The target is a YhcH/YjgK/YiaL family protein from Lentisphaerota: MIFDTLKNGSIYLPVHPEFKHVFRFLSRKDLSKLALGRHEIGRNGTFAIVQEYLTKDESEGFIECHRKYIDVQYVSSGIEKSGITAKSACTEATKYDKEKDFQKLKGRTDFITLNPSVFAIFFPDDGHMPCITAGKRKSKVRKIVFKIPC

The starting binder is a nanobody: QVQLQESGGGLVQAGGSLRLSCATSTHKISLLALAWFRQAPGKEREFVAVLLRGSESTDYANSVKNRFTISRDNAKNTVYLQMNSLKPEDTAVYYCAADEYSYYYRDRSSYDNWGQGTQVTVSS

Co-folded model of the target and the binder:
Amino acid sequence: MIFDTLKNGSIYLPVHPEFKHVFRFLSRKDLSKLALGRHEIGRNGTFAIVQEYLTKDESEGFIECHRKYIDVQYVSSGIEKSGITAKSACTEATKYDKEKDFQKLKGRTDFITLNPSVFAIFFPDDGHMPCITAGKRKSKVRKIVFKIPC
Amino acid sequence: QVQLQESGGGLVQAGGSLRLSCATSTHKISLLALAWFRQAPGKEREFVAVLLRGSESTDYANSVKNRFTISRDNAKNTVYLQMNSLKPEDTAVYYCAADEYSYYYRDRSSYDNWGQGTQVTVSS
């Protein structure tokens, strides 16, 4: 997994051909005004999902992983923490869902804090627990999740 | 799995109002994306409205924007669709849907949990 400041995003362009489309999209001045839901970026099946939600307690969280897509997660407004772990350190909690590209895992995580200054990249071998309240109070979060075919 | 049960459908005159209810089997309704879809005769099931997971954020199909309002009551474990200024083209079977993973929330294939549907008929 990668966790870094948005200013350092260009360091990671060599990691995947589609990352140029991701970081170009993140440079838009209208991020706060984008419609909720799916936005196509690039021509190779890469897309963005604009989401808004209230963060939840860790006890209501679950560890998830993906097989078809790399996740780039960027919180454009608000604050959350995300659990991080290696998939190899977890057991399966559910069967892999091919249609959603989704599987729940069971295990322990460390946490990173997501805010507008940072981004995270989760590869298929990374487990993550998103949407968790970072402080004493729940936060309204606007998040952009990029799905990059791998 | 979450069980969903719609009610409140019926016959209404054009320009009228109707409120649909969807009872859920979970008391953690705020952890779900909650949506309404509809299916007119001979057409595919189409997106109407969504209340996003863990928030008060909503989205609507253009055809119903400013006429329909989705809401939830966490105490009653129920989601609602308030339908105002109804038109004959709103005639359809309305379905409640729920999922905890609906990243593509406008796509019916993103929802694992569906109600049986309730008929809404708008007469001209």

The site spans target strands carrying F47, I49 and Q51 to L54, and loops carrying G37, F62, K100, F102 and K104. The binder's CDR2 lies along target E52 to L54, while CDR3 brings tyrosines to the nonpolar patches and acids to the lysines. Numbering is sequential along each chain, without an antibody scheme. Every structure and outcome here is a prediction, with no measured affinity behind it.

Is the R53P variant predicted to bind less well than the starting design? Yes, less well. Binder R53 in CDR2 sits near the like charge of target K56. Proline removes that charge but also constrains the backbone, and with no reliable pose the cause stays open.

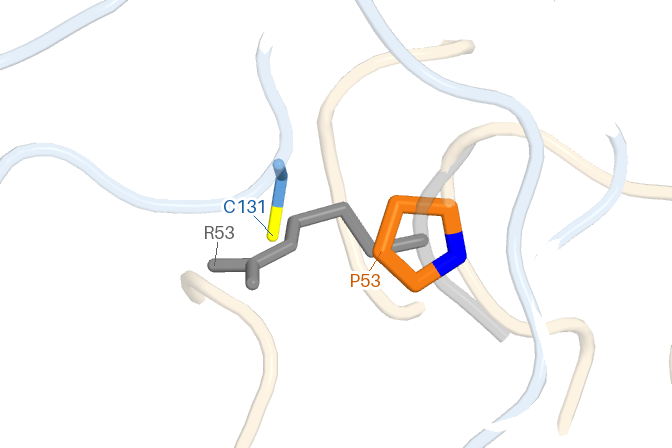
R53P laid onto the earlier pose near target C131, with the old side chain gray, the new orange and target residues blue. These views use one predicted model apiece and draw its polar contacts as dashes; a bond that most other predictions lack is treated as absent in the text.

Are E100I and Y101I together expected to enhance or reduce affinity? To reduce it. In CDR3, binder E100 forms a salt bridge with target K104, and Y101 rests against target F62, K100 and F102. Isoleucines offer neither charge nor ring, and the variant cannot be placed with confidence.

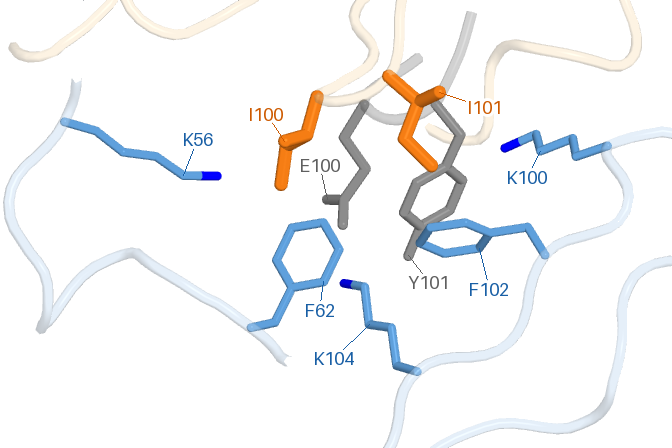
E100I and Y101I near target F62, K100, F102 and K104.

Should we consider E100M alone a downgrade? Yes, a large predicted downgrade. Methionine cannot pair with target K104, and no dependable pose emerges, suggesting that the negative charge matters.

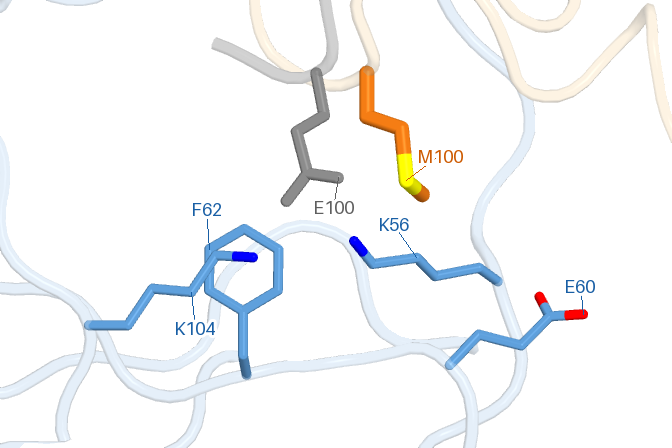
E100M near target F62 and K104.

Does the variant with S57T and Y101I bind less well in the model? No, about as well. Binder S57 in CDR2 hydrogen-bonds to target E52, whereas threonine only grazes it and target K140. Binder I101 keeps only target F102, and neighboring CDR2 contacts disappear. These losses do not explain the even result, and we keep the starting design.

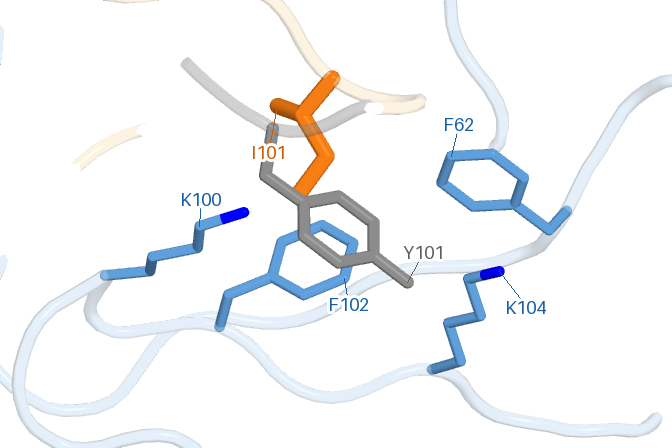
Y101I near target F62, K100 and F102.

Is Y105W expected to enhance or reduce affinity? To enhance it. Binder Y105 in CDR3 touches only target G37, while tryptophan also reaches L36, I49 and Q51. The broader ring probably covers more of this largely nonpolar patch, and the variant becomes the best design so far.

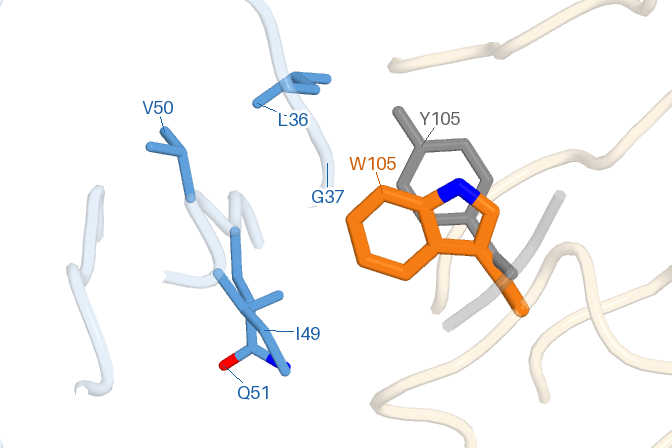
Y105W near target L36, G37, I49 and Q51.

Would R53W count as a downgrade from that design? Yes, a large one by prediction. Tryptophan removes the like charge beside target K56 but yields no credible pose, so relieving that repulsion appears insufficient.

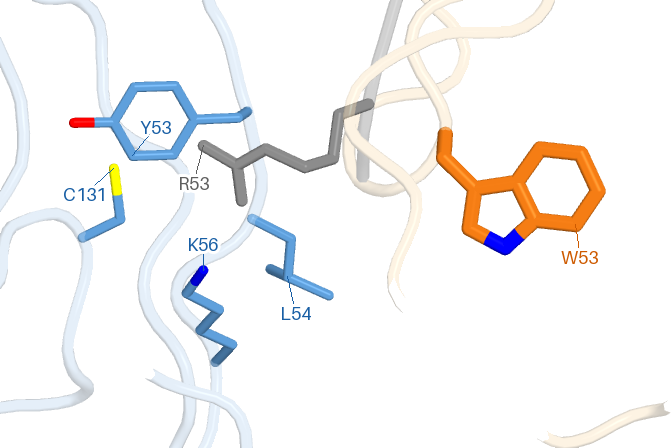
R53W laid onto the earlier pose near target Y53, L54 and K56.

Is the Y104P variant computed to bind less well than the best design so far? No, about as well. Binder Y104 in CDR3 lies against target F47 and I49. Proline makes no lasting contact, and binder Y103 loses target K147. The ring seems dispensable, but we do not adopt the substitution.

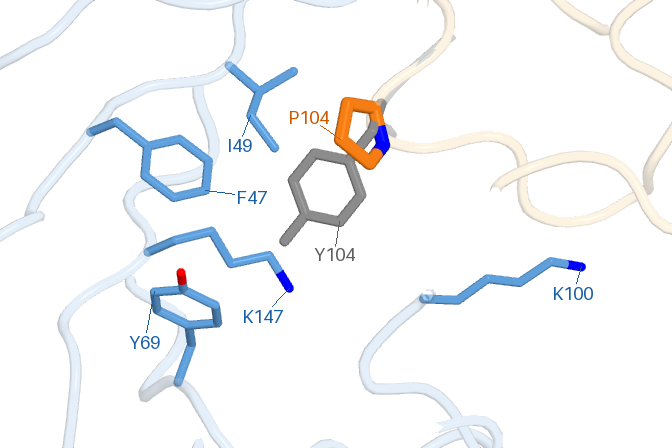
Y104P near target F47, I49 and K147.

Are E100D and S102M expected to enhance or reduce affinity? To enhance it greatly, and both carry forward. The shorter acid keeps the salt bridge to target K104 and the packing on F62. Binder S102 had no steady partner, whereas M102 lies against target Y53 and hydrogen-bonds through its backbone to Q51. Nearby, binder R53 replaces G54 in bonding to the backbone of target L54. The added contacts plausibly help, but neither substitution is tested alone.

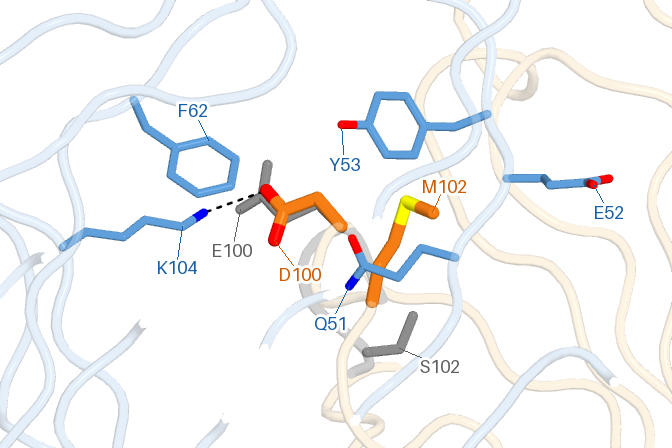
E100D and S102M near target Q51, Y53, F62 and K104.

Should Y101R with W105Y be considered a downgrade? Yes, a large predicted downgrade, with no trustworthy pose. Binder Y101 packs against target K100 and F102 and bonds to the K100 backbone, so arginine may meet repulsion there. Tyrosine at 105 also undoes the earlier enlargement over target L36 and I49.

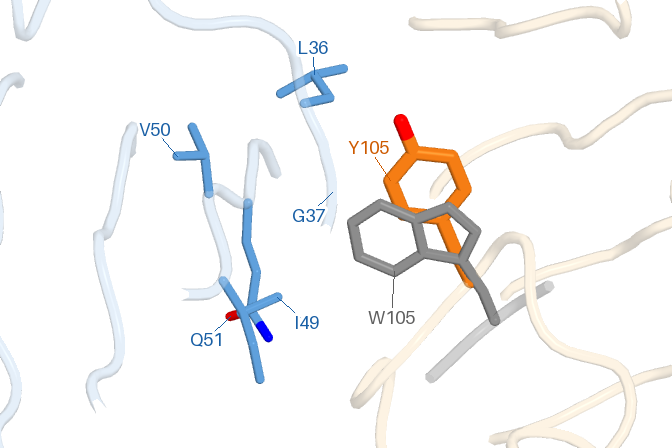
W105Y near target L36, G37, I49 and Q51.

Is the variant with S55V and S110R predicted to bind less well? Yes, less well. In CDR2, valine keeps serine's contact with target Y53 and adds L54 and K140. In CDR3, arginine keeps serine's backbone bond to target K100 and adds bonds to the E99 and K100 backbone. Yet binder R53 loses target C131, and binder Y103 loses target H66 and F102, which may outweigh the gains.

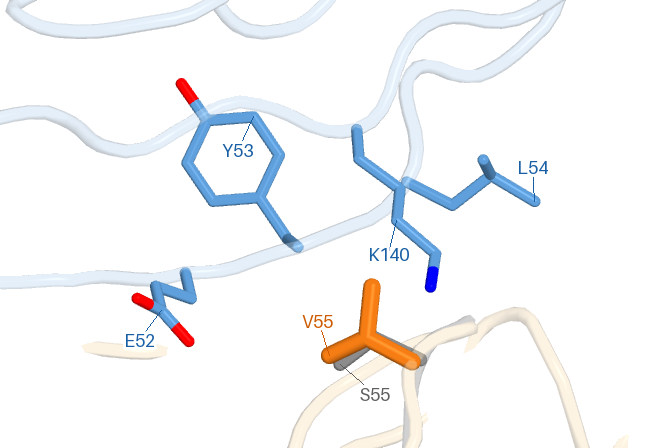
S55V near target Y53, L54 and K140.

Are D100Y and S109N expected to enhance or reduce affinity? To reduce it sharply. Tyrosine still touches target F62 but forfeits the salt bridge to K104, while asparagine meets target E99 just as serine did. Binder Y103 also loses packing on target E64. Given E100M, the missing acid is the likelier cause.

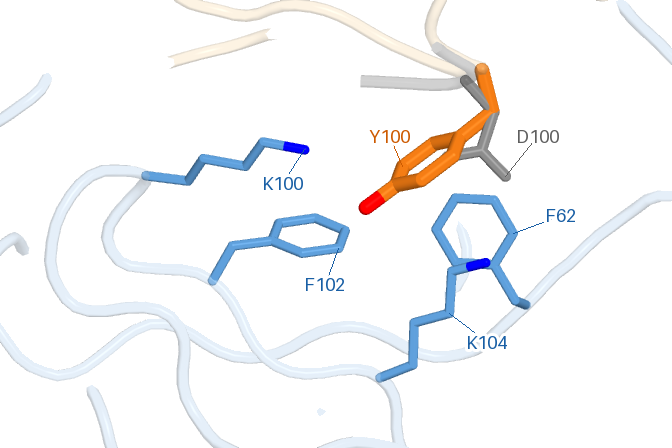
D100Y near target F62 and K104.

Should we regard R53K as a downgrade? Yes, a large predicted downgrade. Binder R53 by now packs against target Y53 and C131 and hydrogen-bonds to the L54 backbone. Lysine retains only the like charge near target K56. Other CDR2 bonds return, but binder Y103 and W105 shed contacts, so the interface may have shifted.

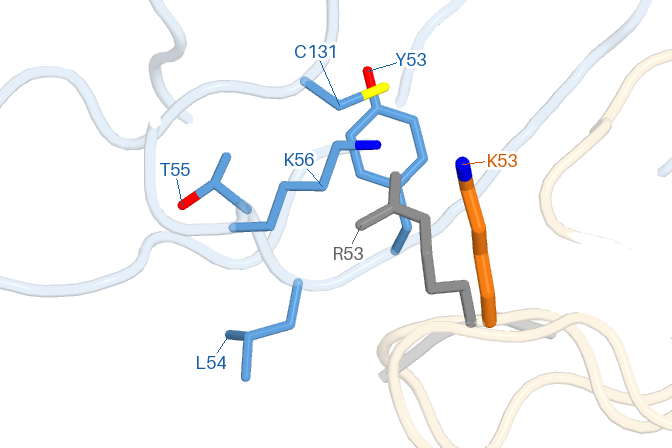
R53K near target Y53, L54, K56 and C131.

Does the variant with S57A and Y101R bind less well in the model? Yes, far less well, and its placement is uncertain. Alanine lacks the hydroxyl that bonds to target E52, and arginine again puts a positive charge where tyrosine met target K100. We suspect Y101R, shared with an earlier large loss, but it is never isolated.

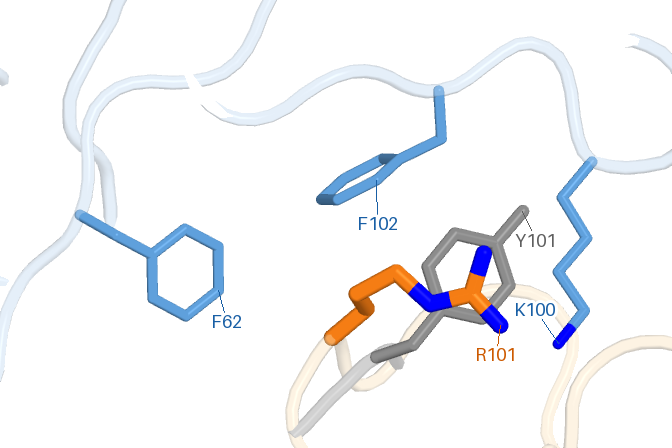
Y101R near target K100 and F102.

Are R53P and D107K expected to enhance or reduce affinity? To enhance it, and both carry forward. Proline gives up arginine's packing but keeps a backbone bond to target L54 and removes the charge beside K56, which binder L31 now touches. In CDR3, D107 had no stable contact, and lysine merely brushes target E99. Since R53P alone fared worse in the starting design, either its new surroundings or D107K may make the difference.

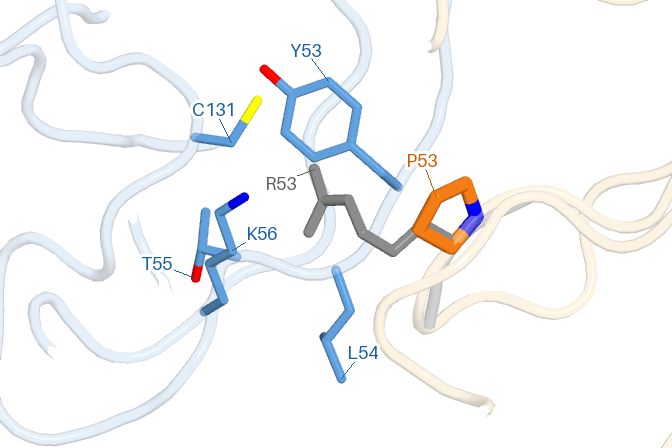
R53P near target Y53, L54, K56 and C131.

Should A33T be considered a downgrade? No, it is a predicted upgrade, and we keep it. Neither alanine nor threonine at this CDR1 position holds a contact with the target. Binder L52 gains packing on target E52, while binder M102 loses packing on target Q51. The effect may be indirect, as the contacts do not explain it.

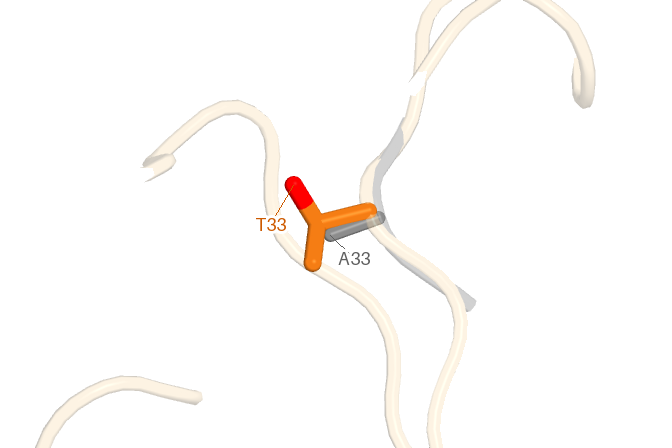
A33T, with no target residue close enough to draw.

Is the D99P variant predicted to bind less well than the best design so far? Yes, far less well. Binder D99 in CDR3 forms a salt bridge with target K100. Proline removes the charge and restricts the backbone, and either could account for the lack of a reliable pose.

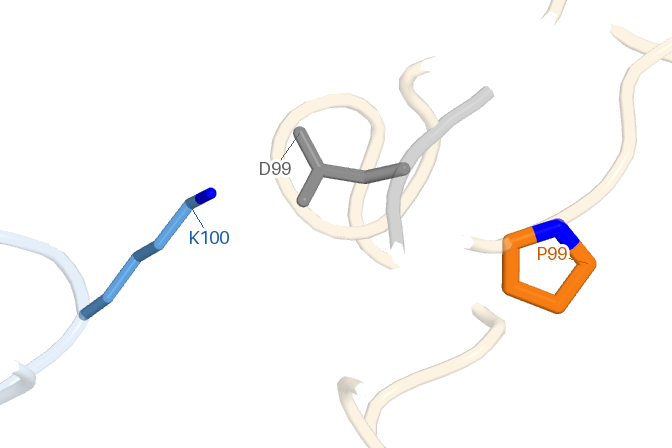
D99P near target K100.

Is W105L expected to enhance or reduce affinity? To reduce it. Tryptophan spans target L36, G37, I49 and Q51, while leucine holds none of them steadily. Nonpolar character alone seems insufficient without the ring's reach.

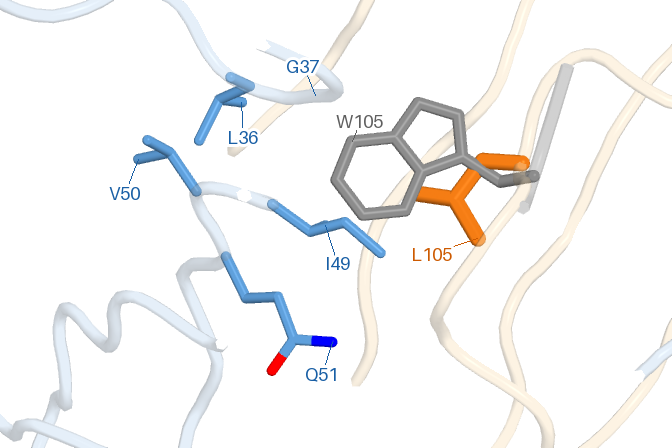
W105L near target L36, G37, I49 and Q51.

The best design overall carries A33T, R53P, E100D, S102M, Y105W and D107K. It has a confidently modelled interface and is predicted to bind far better than the start.

Its sequence is: QVQLQESGGGLVQAGGSLRLSCATSTHKISLLTLAWFRQAPGKEREFVAVLLPGSESTDYANSVKNRFTISRDNAKNTVYLQMNSLKPEDTAVYYCAADDYMYYWRKRSSYDNWGQGTQVTVSS

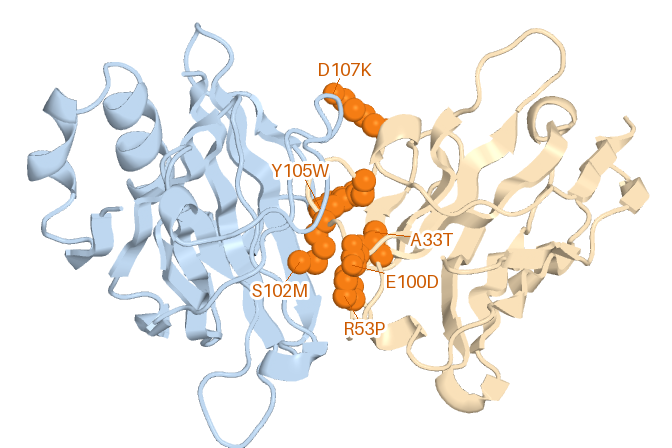
The final complex, with the target pale blue, the binder pale orange and side chains that differ from the start as orange spheres.

What, then, does this target want? The predictions favor acids at binder positions 99 and 100, facing target K100 and K104, and tryptophan at 105 over target L36, G37, I49 and Q51. They favor a design with methionine at 102 against target Y53, though its separate contribution is unknown. Binder Y103, never varied, meets target I49, E64, H66, F102, V145 and K147. Position 101 suits tyrosine and can tolerate isoleucine, while the ring at 104 seems optional.

Outside CDR3, the predictions favor threonine at 33 and a CDR2 that bonds to the backbone of target L54, with proline at 53 helping only in a later design alongside K107. They argue against removing either acid at 99 or 100, shrinking 105, placing lysine or tryptophan at 53 and, less certainly, putting arginine at 101.